How does a nanobody cover a surface that is part oily and part charged? This site, on a DUF1814-containing protein from Pseudomonadota, mixes hydrophobic helix and strand residues with acidic and basic ones. Burying the former is favorable, while burying a charge without a partner is costly.

Target sequence: MAFRDTYRKQVALLVRVLPLIAEESCFALKGGTAINLFVRDMPRLSVAIDLTYAPVAPRAESLAAIDAAMKRIMARIQKAIPDAKINQAGSEGAITRLIVRQGGVQTKIEVTPVLRGCV

Starting nanobody: QVQLVESGGGLVQAGGSLRLSCAASRRTDSFLRMAWFRQAPGKEREFVAKILWSVDYTTYGDSVKGRFTISRDKGKNTVYLQMDSLKPEDTAVYYCAARDLFSLGRFGGGYNYWGQGTQVTVSS

Backbone model:
Amino acid sequence: MAFRDTYRKQVALLVRVLPLIAEESCFALKGGTAINLFVRDMPRLSVAIDLTYAPVAPRAESLAAIDAAMKRIMARIQKAIPDAKINQAGSEGAITRLIVRQGGVQTKIEVTPVLRGCV
Amino acid sequence: QVQLVESGGGLVQAGGSLRLSCAASRRTDSFLRMAWFRQAPGKEREFVAKILWSVDYTTYGDSVKGRFTISRDKGKNTVYLQMDSLKPEDTAVYYCAARDLFSLGRFGGGYNYWGQGTQVTVSS
């Protein structure tokens, strides 16, 4: 039961964080995250929010926009969930991952750039 | 499908207060946000306030900051707008709007559901 209670709490935090992320028009929710929110089988449920950066732009511009959007998301989370603790990670000078911790549970926000020159 | 029904509009003297309500026709568990907009005759629709539904995070238009307060009661599927220190310039039809979490293709600022509006008239 503790395993299922932990996942339930993680999903609850994810639902609280989603509106704060959705303010960023440059992101889209990857289909896997949406499917996982509705699956009742908790062992297969991803407790992460997987995002795509949707605009088609050069890599450096895309990374700068992702970094700025992730910083705005962090600020919104701190305002809306004041007791949340946030760890950030990234590559090439841009924040591409946030881990949000609150009340003994956590959720991960991760952005994958879609480098569209090829599609 | 969701219907939004505003209430609480009316006539009030400048300096007075009104509280608007907007009730959704079904449970709001999947709502991302709700908002108030207003439109005065001959003017474009103006953003007034919004609240992110699962968290108490609010944003206000510059013309109403400090005078208006948006709030919600998730158990009643209702959003409120407390309007204090009303001015004649606040005269408008006020609209409730909502965005469902699952109506997104790409994130953004649009709204899927709109109410019919309620008239607010502030006399001098």
């Amino acid at each position: 039961m503790a395993f299922r209670d932990t996942y339930r709490k993680q999903v609850a935090l994810l639902v609280r964080v989603l509106p704060l992320i959705a303010e960023e028009s440059c992101f889209a929710l990857k289909g896997g995250t949406a499917i996982n929110l509705f699956v009742r089988d908790m062992p297969r449920l991803s407790v992460a929010i997987d995002l795509t950066y949707a605009p088609v732009a050069p890599r450096a511009e895309s990374l700068a926009a992702i970094d700025a959007a992730m910083k705005r998301i962090m600020a919104r989370i701190q305002k809306a969930i004041p007791d949340a603790k946030i760890n950030q990670a990234g590559s090439e000078g841009a924040i591409t991952r946030l881990i949000v911790r609150q009340g003994g549970v956590q959720t991960k926000i991760e952005v994958t750039p879609v480098l569209r020159g090829c599609v | 499908q969701v219907q939004l029904v505003e209430s609480g509009g009316g006539l009030v003297q400048a300096g007075g207060s009104l509280r608007l309500s907007c009730a959704a026709s079904r449970r709001t568990d999947s709502f991302l946000r709700m908002a108030w907009f207003r439109q005065a005759p001959g003017k474009e629709r103006e953003f007034v306030a919004k609240i992110l539904w699962s968290v108490d995070y609010t944003t206000y238009g510059d013309s109403v900051k400090g005078r208006f307060t948006i709030s919600r009661d998730k158990g009643k599927n209702t959003v409120y707008l407390q309007m204090d220190s009303l001015k004649p310039e606040d005269t408008a039809v006020y609209y409730c709007a909502a965005r469902d979490l699952f109506s997104l293709g790409r994130f953004g600022g649009g709204y899927n559901y709109w109410g019919q509006g309620t008239q607010v008239t502030v006399s001098s």

Numbering is sequential along each chain, with no antibody scheme. All structures and binding effects here are model predictions, and experiments might disagree. Each variant is built on the baseline, the best design so far.

## Variant 1: T58Q and F107Y

Binder T58, in CDR2, makes no lasting contact. F107, in CDR3, nestles against target I21, A22, F27, L29 and L51 and shares a backbone hydrogen bond with F27. Compared with the starting design, the mutations produce much looser predicted binding. No reliable pose emerges, though tyrosine's hydroxyl may suit these nonpolar neighbors poorly.

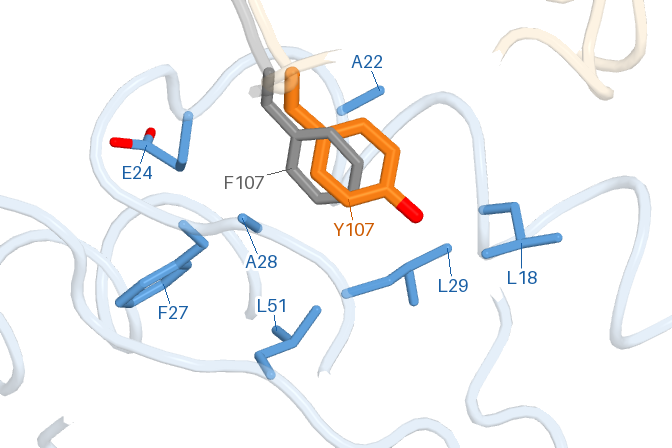
F107Y near target A22, F27, L29 and L51, with the old side chain gray, the new one orange and target residues blue. Here and below, any dashes link polar atoms that lie close in one sampled model; only those that persist from model to model count as bonds in the text.

## Variant 2: D56G and F107L

Binder D56 has no steady partner, while F107 lies between the target's helix and strands. On this prediction, the pair would make binding far weaker. The model cannot place the binder confidently. Leucine is hydrophobic too, but may fill the space less well.

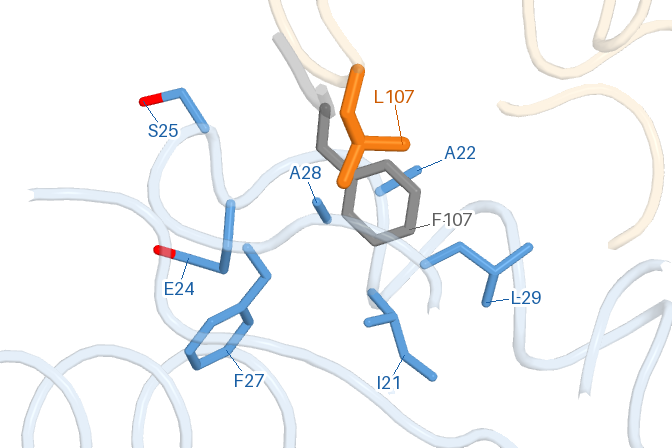
F107L, overlaid on the earlier pose, near target I21, F27 and L29.

## Variant 3: Y57D and R106E

Binder Y57 rests on target L20, R76, K79 and A80. R106 hydrogen-bonds to the target's S25 backbone and touches A54. Assessed against the target, this variant shows a predicted loss in affinity. Its pose is uncertain, but acids would supply neither tyrosine's broad face nor arginine's hydrogen-bond donors.

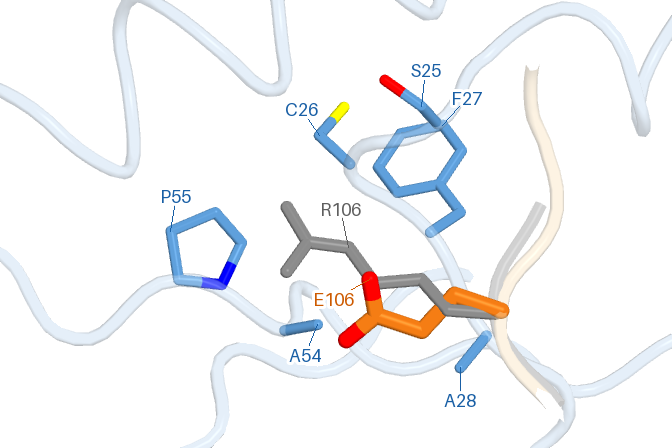
R106E near target S25, A28 and A54.

## Variant 4: R33H and F107W

Binder R33, in CDR1, forms a salt bridge with target E23, and F107 sits against target F27. Relative to the baseline, these mutations give looser modelled binding. No dependable pose results. Histidine is short and mostly neutral, and tryptophan may be too bulky.

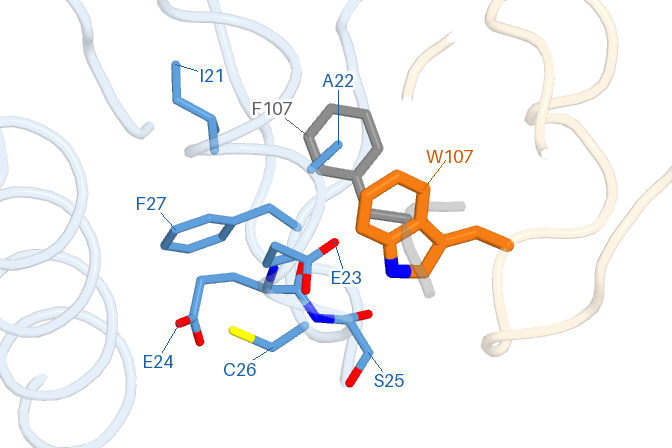
F107W, overlaid on the earlier pose, near target I21, A22 and F27.

## Variant 5: L101I and F107L

Binder L101 leans on target L18, close to the patch F107 covers. These two mutations are expected to weaken binding greatly. The binder finds no convincing position, suggesting that shape matters even when both residues stay hydrophobic.

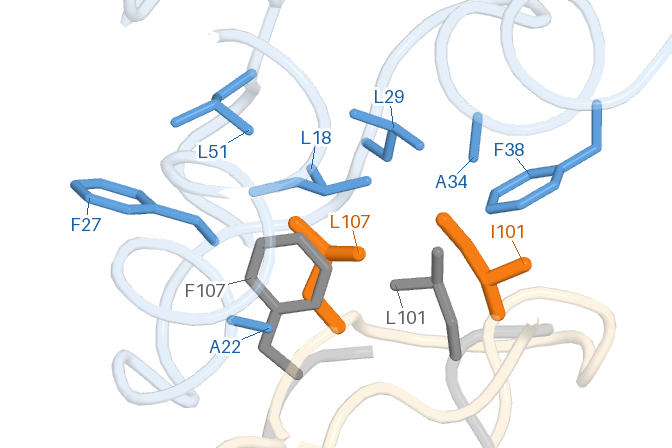
L101I and F107L near target L18, F27 and L29.

## Variant 6: S54R and F107Y

Binder S54 hydrogen-bonds to the backbone of target V15, and F107 occupies its nonpolar patch. The computed result is a large loss in affinity, without a trustworthy pose. Arginine could be crowded or repelled near target R16, but F107Y clouds the cause.

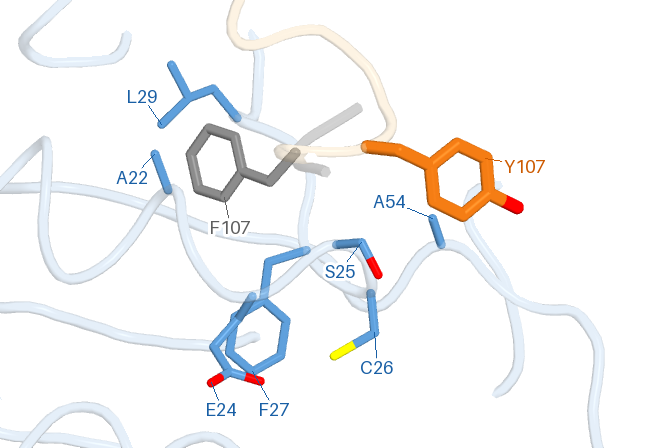
F107Y near target A22, F27 and L29.

## Variant 7: Y57E and F107R

Both mutations put a charge in place of a binder ring, one lying on target L20 and the other on F27. Against the baseline, they produce much looser predicted binding. The placement is unresolved, and losing so much nonpolar surface is a plausible reason.

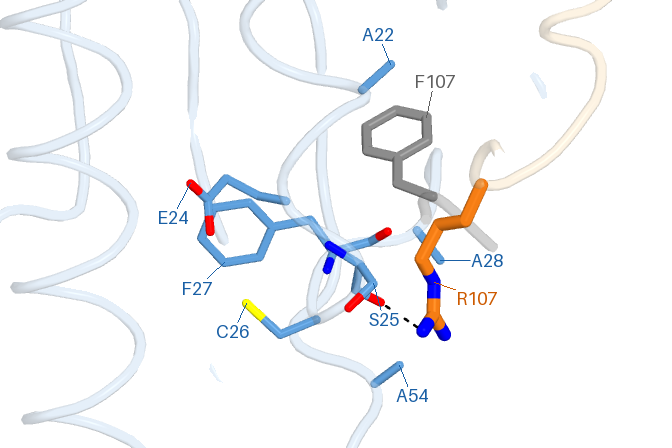
F107R near target A22, E24 and F27.

## Variant 8: L101M and S103N

Binder L101 touches target L18, while S103 has no consistent contact. On this prediction, the pair would make binding stronger. M101 keeps L18 and reaches target F38, N103 grazes target I35, and binder L104 now meets target L29. Flexible methionine may fit this surface better, though either mutation could be responsible. Both enter the baseline.

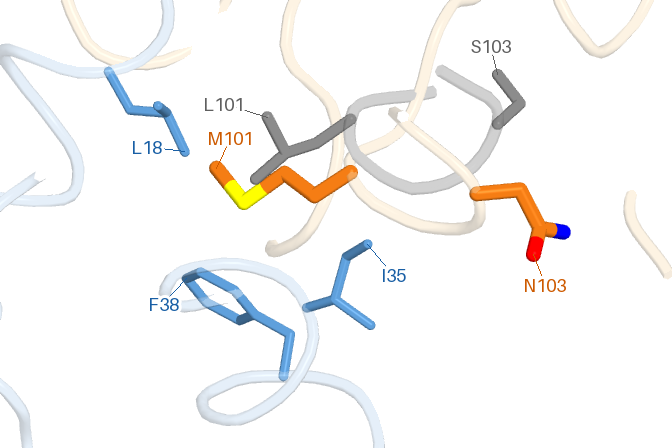
L101M and S103N near target L18, I35 and F38.

## Variant 9: V55I and F107Y

Binder V55 contacts target R16, L20 and A80, and F107 now also touches target E24. This variant shows a steep predicted drop in affinity. With no credible pose, contacts cannot explain it, but the recurring F107Y is a suspect.

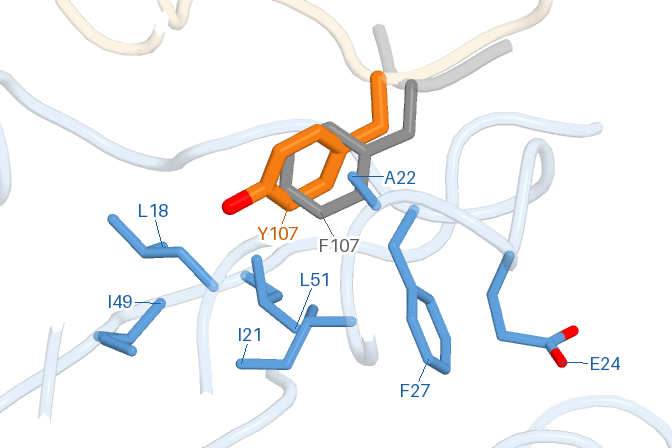
F107Y near target I21, F27 and L51.

## Variant 10: K50R and S54V

Binder K50 forms a salt bridge with target E23, and S54 touches and hydrogen-bonds to target V15. Compared with the baseline, the mutations produce looser modelled binding.

R50 keeps the bridge, while V54 touches V15 and R16 but lacks the hydrogen bond. Binder R33 loses its E23 bridge, and target L18 exchanges binder L32 for L104. The lost polar contacts may outweigh the added packing.

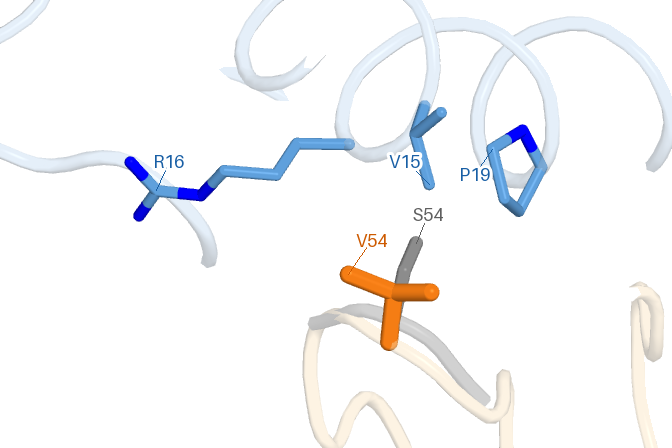
S54V near target V15, R16 and P19.

## Variant 11: M101L and F107L

Binder M101 spans target L18 and F38, and F107 reaches across to L29 and L51. The pair is predicted to make binding weaker.

L101 only brushes target L18 and T33. L107 retains I21, A22 and the F27 hydrogen bond but loses E24, L29 and L51. Binder G108 gains a backbone hydrogen bond to A22, apparently too little to offset the reduced reach of both side chains.

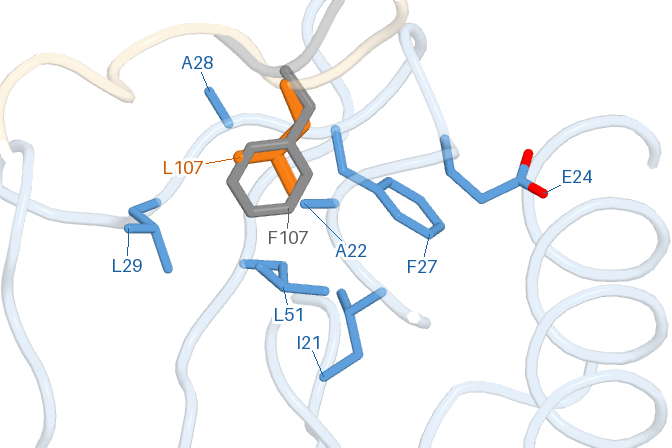
F107L near target F27, L29 and L51.

## Variant 12: Y57D and R106L

Binder Y57 lies along target L20, R76 and K79, while R106 bonds to the S25 backbone. The computed outcome is a large loss in affinity.

D57 just skims L20 and forms no salt bridge with the basic residues nearby. L106 lightly touches target F27, A28 and A54 but cannot donate a side-chain hydrogen bond. These losses probably outweigh a new backbone bond between binder G108 and target A22.

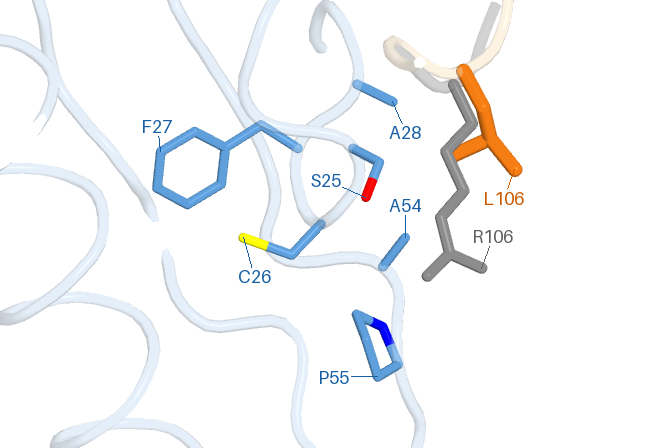
R106L near target S25, F27, A28 and A54.

## Variant 13: L32K and V55D

Binder L32 covers target L18 and P19, and V55 meets target R16, L20 and A80. Relative to the baseline, the mutations give far looser predicted binding. No firm pose appears, possibly because both charges would face largely nonpolar helix surface.

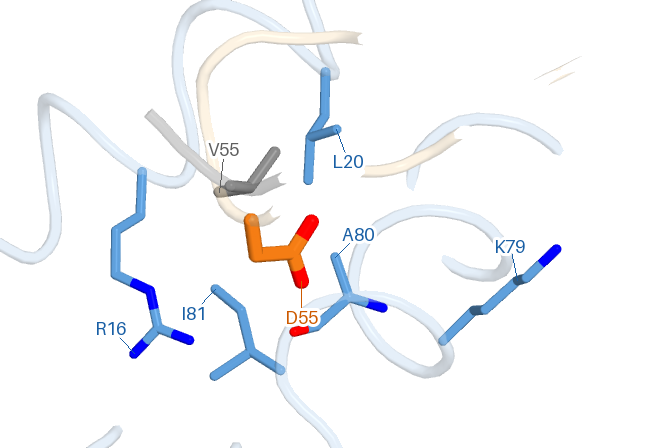
V55D near target R16, L20 and A80.

## Variant 14: L52A and V55I

Binder L52 contacts target P19, L20 and E23, sharing L20 with V55. On this prediction, the pair would strengthen binding.

A52 touches only P19, while I55 adds target I81 to valine's contacts. Binder Y57 leaves K79, meets E23 and hydrogen-bonds to R76, although binder R33 loses its salt bridge. Trimming one side chain and extending the other may let CDR2 settle more snugly. Both mutations are carried forward, and the gain from V55I in this pairing hints that F107Y drove the loss in variant 9.

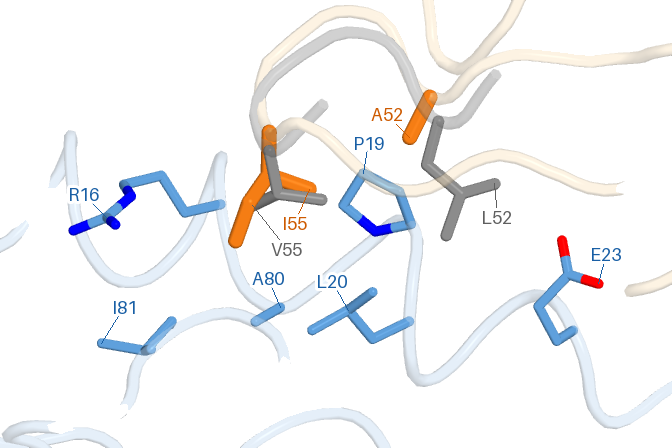
L52A and V55I near target P19, L20, A80 and I81.

## Variant 15: F107Y and G110N

Binder F107 still holds its hydrophobic patch, and G110 has no stable contact. This variant shows a large predicted loss in affinity.

Y107 keeps target A22, F27 and L51 but loses I21, L29 and the backbone bond, while N110 finds no partner. Binder M101 gains target V15, but the hydrogen bonds from binder S54 to V15 and G105 to L29 disappear. The hydroxyl may be unseating the loop.

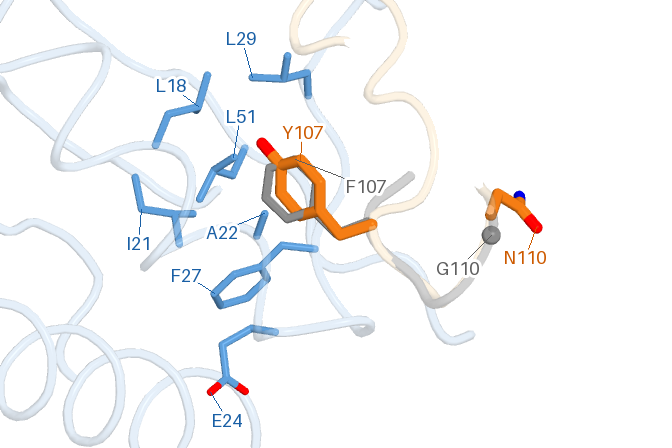
F107Y, from the pair with G110N, near target I21, F27 and L29.

## Variant 16: F107Y and G109D

Binder G109 makes no regular contact, whereas F107 is bonded to target F27. Against the baseline, the mutations produce much looser modelled binding.

Y107 has no persistent contact, and D109 only grazes target A22 and S25. Binder M101 again gains target V15, but L32 leaves A22 and S54 loses its hydrogen bond. Replacing a flexible glycine may compound tyrosine's poor fit.

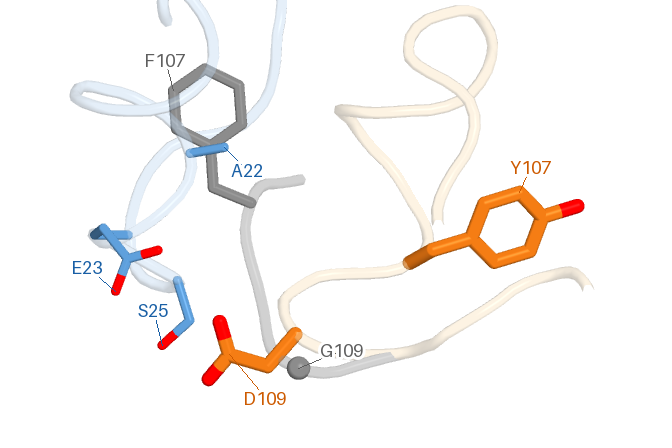
F107Y and G109D near target A22, E23 and S25, with the old binder overlaid on the new pose.

## Variant 17: F107Y and N112D

Binder N112 has no steady partner, while F107 bridges target helix and strands. The pair is expected to make binding far weaker.

Y107 touches only target S25 and F27, and D112 remains unengaged. Binder S54 and G105 lose their hydrogen bonds, and M101 leaves target L18. Tyrosine is again the likely cause, though it is never tested alone.

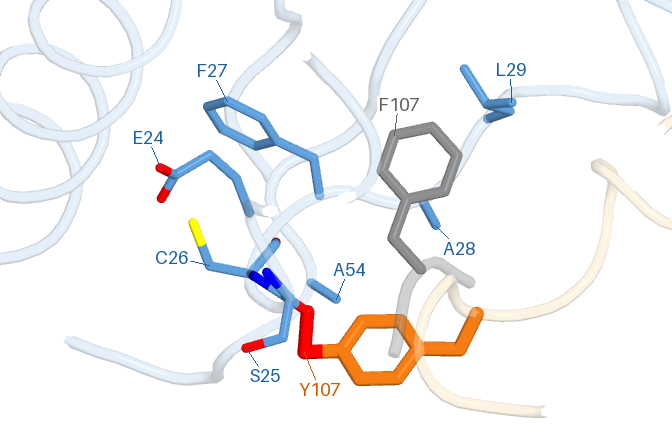
F107Y near target S25, F27 and L29.

## What this target wants

The best design is variant 14, carrying L52A, V55I, L101M and S103N. It is predicted to bind far better than the start, with moderate confidence in its interface.

Final nanobody: QVQLVESGGGLVQAGGSLRLSCAASRRTDSFLRMAWFRQAPGKEREFVAKIAWSIDYTTYGDSVKGRFTISRDKGKNTVYLQMDSLKPEDTAVYYCAARDMFNLGRFGGGYNYWGQGTQVTVSS

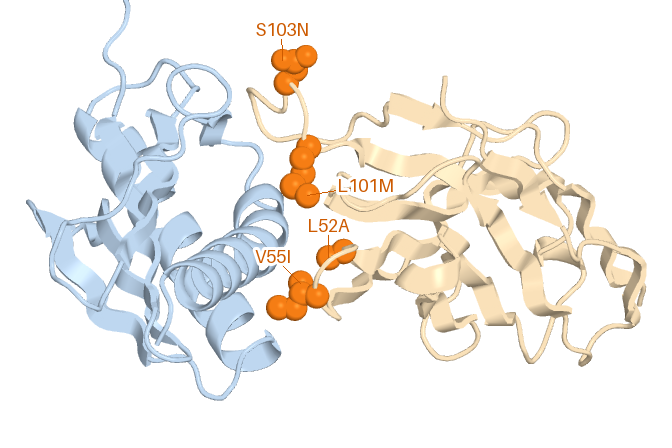
The final complex, with the target pale blue, the binder pale orange and mutated side chains as orange spheres.

The predictions favor phenylalanine at binder position 107, against target I21, A22, F27, L29 and L51. Every variant with tyrosine, leucine, tryptophan or arginine there fares worse. Around it, they favor hydrophobic L32, M101 and L104 over target L18, with G105 and R106 hydrogen-bonding to the target backbone.

In CDR2, the favored arrangement pairs a small A52 with a larger, nonpolar I55. Aromatic Y57 lies on target L20 and R76, positive K50 pairs with E23, and S54 offers its hydroxyl to the V15 backbone.

Because mutations always come in pairs, these individual preferences are inferences. Together, the predictions argue against charges at binder positions 32, 55, 57 and 107, and against giving up the hydrogen-bond donors at 54 and 106.